The target is a DUF2635 domain-containing protein from Pseudomonadota, possibly just one domain of it. The site comprises a helix and nearby loops, and the binder is an antibody Fv.

Target sequence: MRVYPAPGLLCRDPVKKDLLPESGRDVSDNDLFWQRRLADGDVVTTPPKSTSAVTSATFRSNDE

Starting antibody: VH: QVQLVQSGAEVKKPGASVKVSCKAFGYTFTSYSMHWVRQAPGQGLEWVGWIGKENGRTRYAQKFQGRVTMTRDTSISTAYMELSRLRSDDTAVYYCARRRNSEDEAFDSWGQGTMVTVSS VL: DIQMTQSPSSVSASVGDRVTIACQASQYIYDFLNWYQQRPGKAPQLLIYAAENLQSGVPSRFSGSGSGTDFTLTINSLQPEDFATYYCQQTYGSLWTFGGGTKLEIK

Predicted complex (target, then binder):
């Protein structure tokens, strides 16, 4: 499956040691790490529509 | 600066329900998930569940599924945990804790705890 | 579920001692491990996040190390306020599992 960070959220990739890019990343459907984040709503499988308004620099507390 | 203030101690009989409140101060309440953790006397920490930051999505540990309900009132920055069909082994201190986002998911602020005693 | 095993379950030590507490995960959790301190009658407090990062306001005598399955918390030069119970916590899996705790008592 391909996963994307939910709008306004940060999700760290443990293998790549980076943040999940807004353009998404292909991951295994059987990966329990990503399955939990998908179930929790921290990541999504449908590309978010409003990408140009989001900046990673504001992400600490609100994409904070 | 960040502070979580919980409701007072409760004494309940078996079969009753309890609702614990957790009021948040010093941050944007809707930007963080709230977790609940309990600790029986002399025992370790046990995760109960969480309520999501925006749409109120919930997830519960399997042993509490069907007995616990987590809610919130964002207008007063308050989270709630209700536990039904109480048993004596539900006697514990119940904590609320704020989770940071998916970068480290640490519980960086905790309430003072609410003692719930279940006795006949 | 990912099980977290802490050792020792308790330790007696003196002010000024160096203490090491171990935490082992039942599966590979990378660096998704946090440490908490709980003083008697108080709520837990975050000490260390992501295995080795010191939380703001925590004294530098605390340090964390490890990755994968084996993690340690080290307290250098123990102070009277350090006598407490310490918990590790994993955040990699589907649940937020805590270790059983290590009680640090004054000798």
């Amino acid at each position: 499956m391909r996963v994307y960070p939910a709008p306004g959220l940060l999700c760290r990739d443990p293998v790549k040691k980076d943040l999940l890019p807004e353009s998404g990343r292909d991951v295994s459907d059987n990966d329990l790490f990503w399955q939990r984040r998908l179930a929790d709503g921290d990541v999504v499988t449908t590309p978010p529509k409003s990408t140009s308004a989001v900046t990673s620099a504001t992400f600490r507390s609100n994409d904070e | 600066q960040v502070q979580l203030v919980q409701s007072g101690a409760e004494v309940k009989k078996p079969g009753a329900s309890v609702k614990v409140s957790c009021k948040a101060f010093g941050y944007t309440f809707t930007s963080y998930s709230m977790h609940w953790v309990r600790q029986a006397p002399g025992q370790g920490l046990e995760w109960v569940g969480w309520i999501g930051k925006e749409n109120g999505r919930t997830r519960y540990a399997q042993k509490f599924q069907g007995r616990v309900t987590m809610t919130r009132d964002t207008s007063i920055s308050t989270a709630y945990m209700e536990l039904s069909r109480l048993r004596s082994d539900d006697t514990a201190v119940y904590y609320c804790a704020r989770r940071r986002n998916s970068e480290d998911e640490a519980f960086d602020s905790w309430g003072q705890g609410t003692m719930v005693t279940v006795s006949s | 579920d990912i099980q977290m095993t802490q050792s020792p379950s308790s330790v007696s030590a003196s002010v000024g001692d160096r203490v090491t507490i171990a935490c082992q995960a039942s599966q590979y959790i990378y660096d998704f491990l946090n440490w908490y301190q709980q003083r008697p009658g108080k709520a837990p407090q975050l000490l260390i996040y992501a295995a080795e990062n010191l939380q703001s306001g925590v004294p530098s005598r605390f340090s964390g190390s490890g990755s994968g399955t084996d993690f340690t918390l080290t307290i250098n030069s123990l102070q009277p306020e350090d006598f407490a119970t310490y918990y590790c916590q994993q955040t990699y899996g589907s649940l937020w599992t805590f270790g059983g705790g290590t009680k640090l008592e004054i000798k």

The target's helix presents Phe33, Arg36, Arg37 and Asp40, with Asp42 just beyond it, while a loop contributes Leu9, Leu10, Arg12 and Pro14. Numbering is sequential along each chain and follows no antibody scheme. All structures and binding effects here come from computation rather than measurement. Each mutant is compared with the parent, meaning the best design so far.

Q: What does heavy-chain E105D do?

A: It is level with the parent by the score and is not kept. Glu105, in CDR-H3, forms salt bridges with target Arg36 and Arg37 but lies near the like charge of target Asp42. The shorter aspartate keeps both bridges in a shifted pose and avoids Asp42, for no net gain.

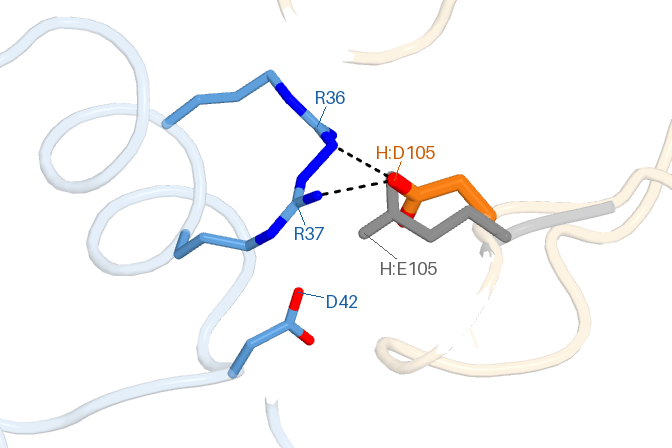
Heavy-chain E105D beside target Arg36, Arg37 and Asp42, with the old side chain gray, the new one orange and the target's residues blue. In every panel, a dashed line is a polar contact in that particular model; the text follows the consensus of the predictions, so the two can differ.

Q: What about heavy-chain E105Q?

A: This edit is expected to hurt, so the parent stays. Glutamine is about the size of glutamate but cannot form salt bridges, and the mutant cannot be placed reliably on the target. Since aspartate is tolerated, the negative charge is probably what matters here.

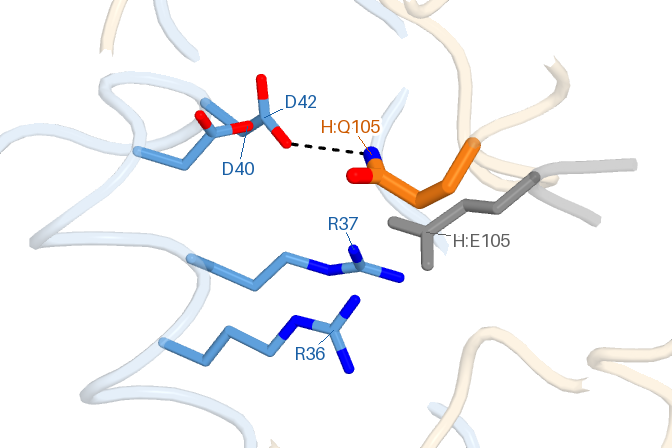
Heavy-chain E105Q with target Arg36, Arg37, Asp40 and Asp42.

Q: How does heavy-chain E105D fare together with light-chain Y30N and Y92F?

A: The mutant is inferior by the score and is dropped. In the parent, light-chain Tyr30 rests against target Pro14 and Val15, while light-chain Tyr92 meets target Pro14 and Phe33 and makes a backbone hydrogen bond to Arg37. The mutant's pose is too uncertain to read, and no single edit can be blamed.

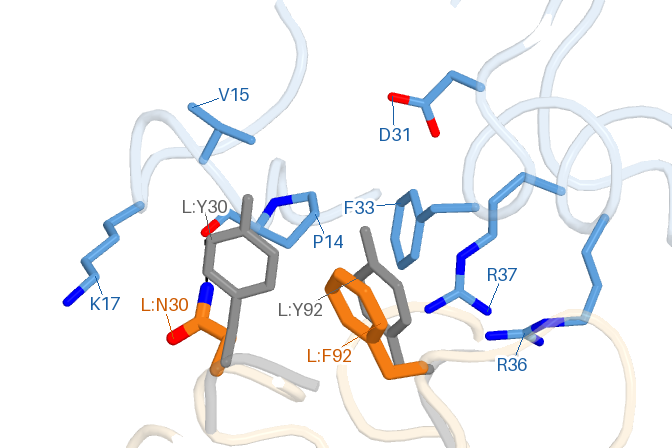
Light-chain Y92F and Y30N among target residues including Pro14, Val15, Phe33 and Arg37.

Q: What comes of combining heavy-chain S33R, G52L and E54G?

A: Together they are expected to help, and this mutant becomes the parent. None of the three old residues holds a steady contact. The new Arg33, in CDR-H1, forms a salt bridge with target Asp42 and a hydrogen bond to the backbone of target Asp40, while Leu52 and Gly54 in CDR-H2 find no lasting partner.

The pose shifts, moving heavy-chain Arg99 away from the like charge of target Arg36 but costing that target residue its bonds with heavy-chain Glu105 and light-chain Gly93. An arginine facing the acidic patch is a plausible source of the gain, though the edits are not tested separately.

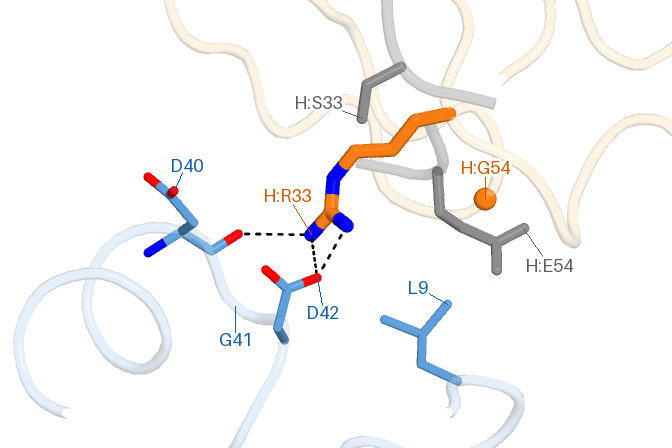
Heavy-chain S33R and E54G with target Leu9, Asp40, Gly41 and Asp42.

Q: Does heavy-chain R57H make a difference?

A: Little change is expected, and the parent is retained. Arg57, in CDR-H2, only grazes the target from Leu38 to Gly41, and histidine makes no steady contact, so there seems little to lose. The pose shifts and heavy-chain Glu103 gives up its backbone hydrogen bond to target Arg12, with no evident net cost.

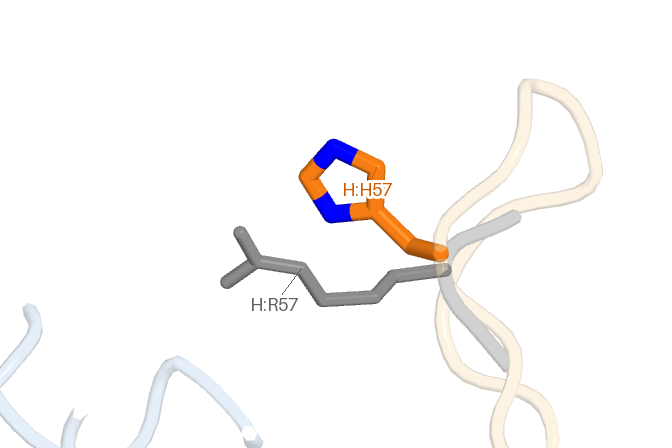
Heavy-chain R57H, with the old binder laid onto the new pose and no target residue near enough to draw.

Q: What happens with heavy-chain R33I, R59Q and D104S?

A: This set is expected to hurt and is not carried forward. It removes the side chains behind two salt bridges, from Arg33 to target Asp42 and from Arg59 to target Asp40, whereas Asp104 only brushes target Arg12. No dependable pose emerges. Losing the positive charges opposite the acidic patch is a likely cause, but the three effects cannot be separated.

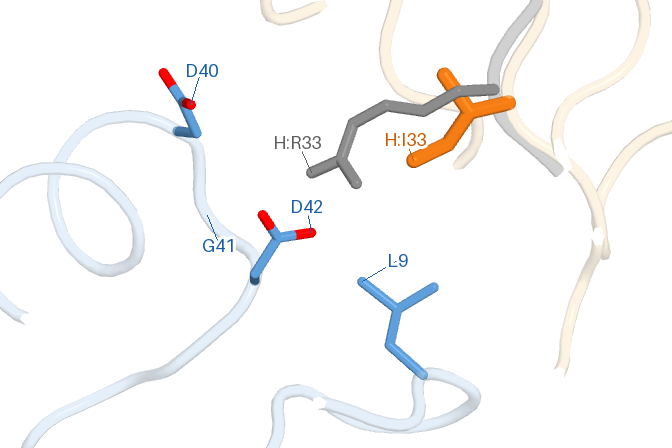
Heavy-chain R33I laid onto the parent's pose, with target Leu9, Asp40, Gly41 and Asp42.

Q: How does heavy-chain E105D behave in the current parent?

A: By the score it is a tie, and Glu105 stays. Either acid pairs with target Arg37. Aspartate again avoids target Asp42, and light-chain Ser94 gains contact with target Arg36, but the length of the acid appears to matter little.

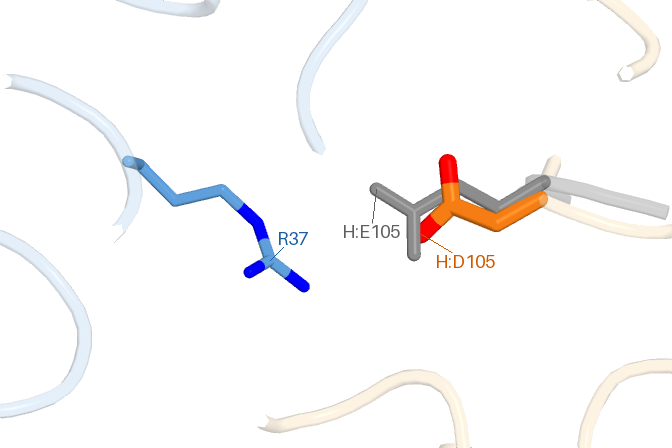
Heavy-chain E105D with target Arg37.

Q: And if heavy-chain N101Q and S102F accompany E105D?

A: The result is inferior by the score and is set aside. Asn101 hydrogen-bonds to the backbone of target Gly8 and lies against Leu9, whereas the longer glutamine only skims that loop. Phe102 reaches target Leu10, Phe59 and Arg60, where serine just brushed Leu10, and Asp105 keeps the bridge to target Arg37. Because E105D alone is neutral, the cost probably comes from position 101, position 102 or both.

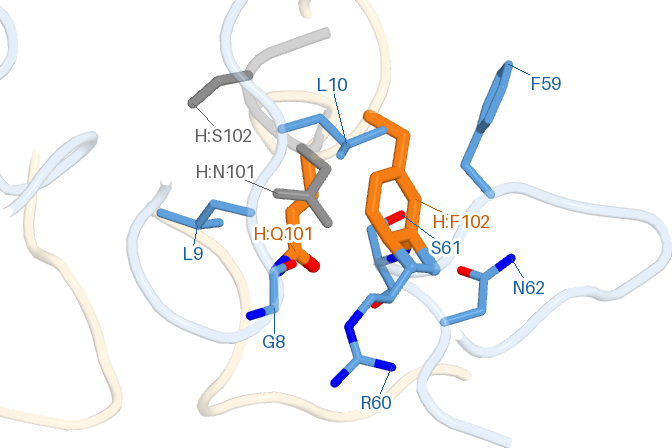
Heavy-chain N101Q and S102F, with the old binder laid onto the new pose, near target Gly8, Leu9, Leu10, Phe59 and Arg60.

Q: What is the effect of the charge reversal heavy-chain R99E?

A: It is superior by the score and gives the new parent. Arg99, in CDR-H3, forms a salt bridge with target Asp42, while glutamate has no steady partner in this model, so its own contacts do not explain the gain.

As the pose shifts, heavy-chain Glu105 regains its bridge to target Arg36 and light-chain Ile2 meets target Leu32. Heavy-chain Arg33, however, comes close to target Arg36 and loses its hydrogen bond to the Asp40 backbone. A more negative CDR-H3 may suit the target's nearby arginines.

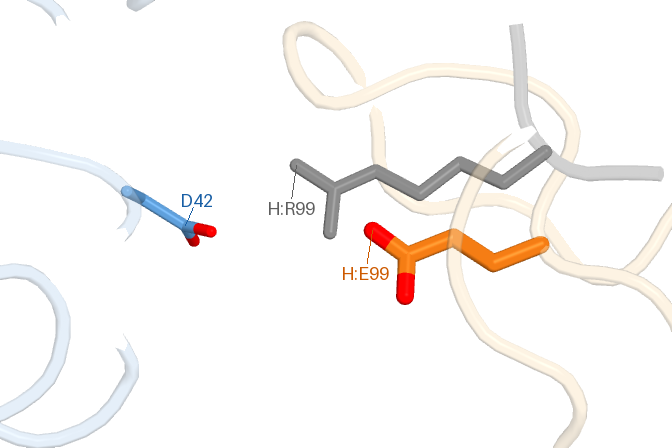
Heavy-chain R99E with target Asp42.

Q: What follows from heavy-chain E103P?

A: Proline is expected to hurt, and Glu103 is kept. Both residues lie against target Leu10 and Arg12 and make a backbone hydrogen bond to Arg12, so the contacts offer no explanation. The pose does shift, and a stiffer loop or the loss of negative charge may be responsible.

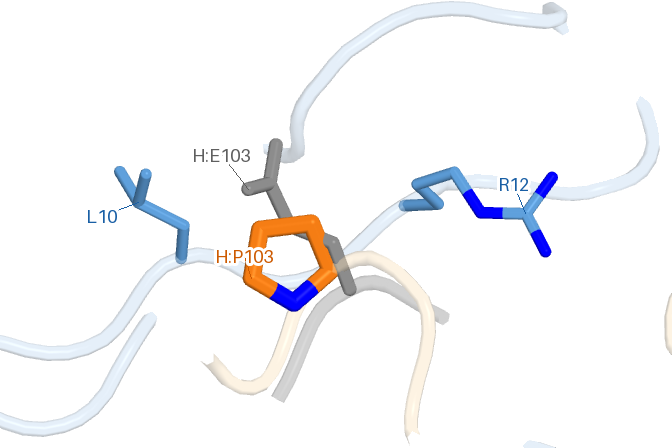
Heavy-chain E103P, with the old binder laid onto the new pose, beside target Leu10 and Arg12.

Q: How does light-chain Y30N do on its own?

A: It is expected to help, and the mutant takes over as parent. Tyr30, in CDR-L1, covers target Pro14 and Val15, while asparagine touches only Pro14. In the shifted pose, light-chain Tyr28 hydrogen-bonds to the backbone of Pro14 and heavy-chain Arg59 settles against target Arg36. The smaller residue may let its neighbours sit better. This edit also appears in the inferior triple mutant above, which shows how little a combined result says about each part.

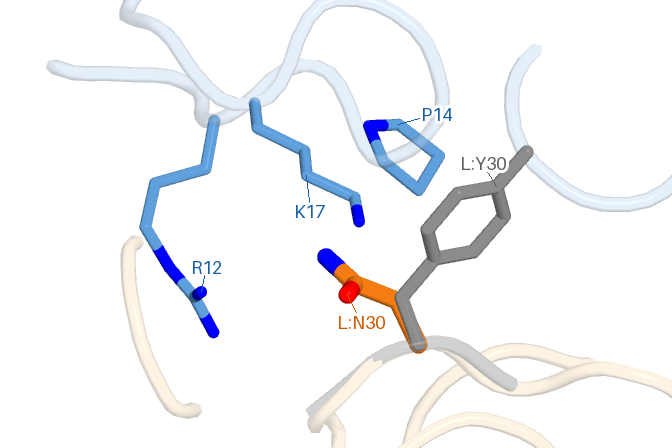
Light-chain Y30N, with the old binder laid onto the new pose, near target Arg12, Pro14 and Lys17.

Q: What does light-chain F32L do in the same loop?

A: It is far inferior by the score and is rejected. Phe32 contacts both target Arg12 and Phe33, but leucine keeps only Phe33. The pose shifts, and heavy-chain Glu103 loses its contact with target Leu10 and its backbone hydrogen bond to Arg12. Light-chain Tyr92 gains a hydrogen bond to target Asp31, evidently too little to compensate. A flat aromatic ring suits an arginine side chain, and here it probably helps hold the target's loop against CDR-H3.

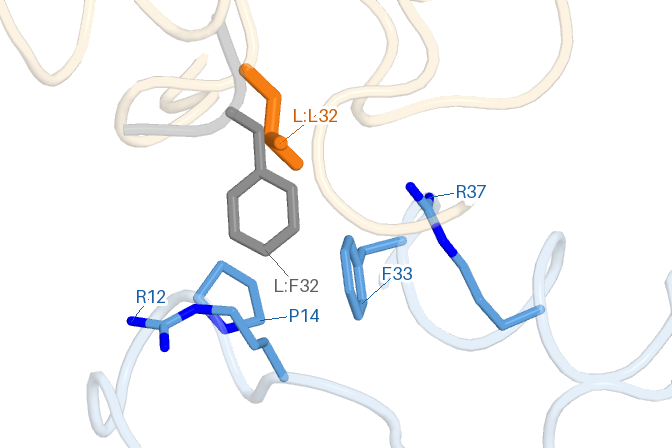
Light-chain F32L with target Arg12, Pro14, Phe33 and Arg37.

Q: How does heavy-chain E99Y compare with the parent?

A: It is expected to hurt greatly, so Glu99 remains. In the current parent, Glu99 forms a salt bridge with target Arg60, while tyrosine merely grazes target Arg36. Heavy-chain Arg33 also loses a salt bridge to target Asp40, although it and heavy-chain Arg59 gain hydrogen bonds to the target's backbone and escape the like charge of Arg36. With glutamate ahead of both arginine and tyrosine, this position appears to favor negative charge.

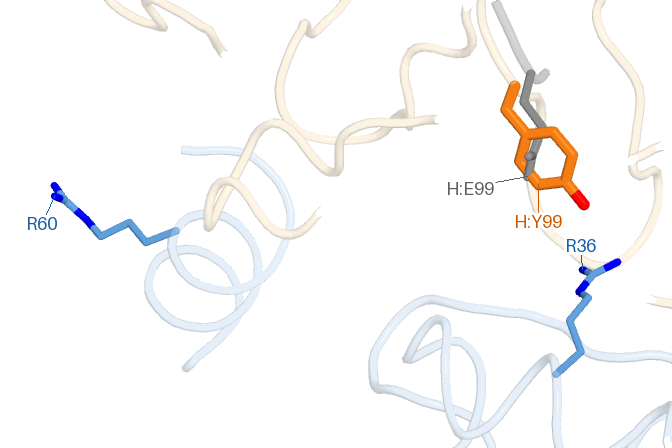
Heavy-chain E99Y with target Arg36 and Arg60.

Q: What about heavy-chain G54P with light-chain Y28L and S94Q?

A: By the score this mutant is inferior, and the parent stands. Gln94, in CDR-L3, makes fuller contact with target Leu32 and Arg36 than serine does. However, Leu28 lacks tyrosine's hydrogen bond to target Pro14, Pro54 loses glycine's faint contact with target Asn62, and heavy-chain Arg33 loses its bridge to target Asp40. The lost polar bonds may outweigh the added packing, though no one edit is isolated.

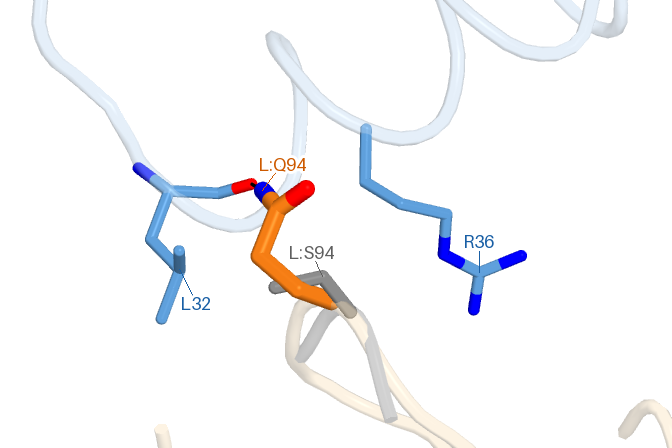
Light-chain S94Q with target Leu32 and Arg36.

Q: What does heavy-chain S102H bring?

A: The edit is expected to hurt and is left out. Ser102 now sits against target Leu9 and hydrogen-bonds to the backbone of Leu10. Histidine keeps Leu9 and adds target Phe59 but loses that bond. As with the mutant containing Phe102, the result suggests that a small residue fits here better than a ring.

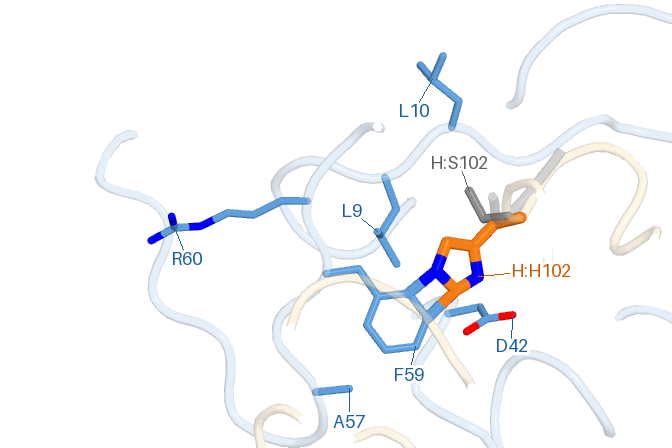
Heavy-chain S102H with target residues including Leu9, Leu10, Phe59 and Arg60.

Q: How does light-chain Y28H fare?

A: It is expected neither to help nor to hurt, and Tyr28 stays. Histidine gives up the hydrogen bond to the backbone of target Pro14 and makes no steady contact in its place. That bond therefore seems dispensable, which makes it a doubtful explanation for either the Y30N gain or the loss in the mutant containing Y28L.

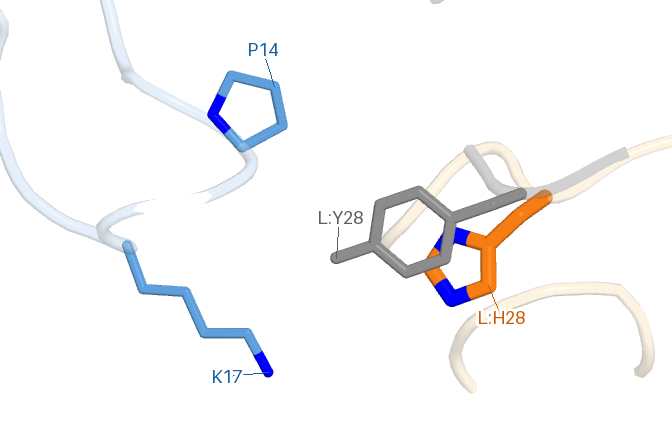
Light-chain Y28H with target Pro14 and Lys17.

Q: Which design is best overall?

A: It is the one carrying heavy-chain S33R, G52L, E54G and R99E with light-chain Y30N. It is far superior to the start by the score, and its interface is predicted with confidence.

Final antibody: VH: QVQLVQSGAEVKKPGASVKVSCKAFGYTFTSYRMHWVRQAPGQGLEWVGWILKGNGRTRYAQKFQGRVTMTRDTSISTAYMELSRLRSDDTAVYYCARERNSEDEAFDSWGQGTMVTVSS VL: DIQMTQSPSSVSASVGDRVTIACQASQYINDFLNWYQQRPGKAPQLLIYAAENLQSGVPSRFSGSGSGTDFTLTINSLQPEDFATYYCQQTYGSLWTFGGGTKLEIK

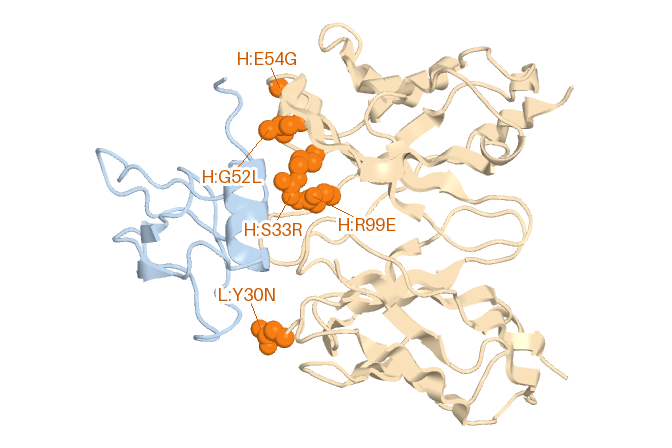
The whole final complex, with the target pale blue, the binder pale orange and the side chains that differ from the start as orange spheres.

Q: What does this target want from a binder?

A: The predictions favor charges matched to each patch. Heavy-chain Arg33 and Arg59 face the target's acidic patch at Asp40 and Asp42. Heavy-chain Glu99 pairs with target Arg60, and an acid of either length at heavy-chain 105 serves target Arg36 and Arg37.

They also favor an aromatic ring at light-chain 32, against target Arg12 and Phe33. Light-chain Tyr92 and Trp96 add packing on the helix, and the CDR-L3 backbone hydrogen-bonds to its arginines. Small polar residues are preferred along the target's loop, namely asparagine at light-chain 30 and serine at heavy-chain 102. Heavy-chain 57 and light-chain 28 both tolerate histidine.

The predictions argue against removing the charge at heavy-chain 99 or 105, stripping heavy-chain Arg33 and Arg59 together, placing a bulky ring at heavy-chain 102 or proline at 103, and trading light-chain Phe32 for leucine.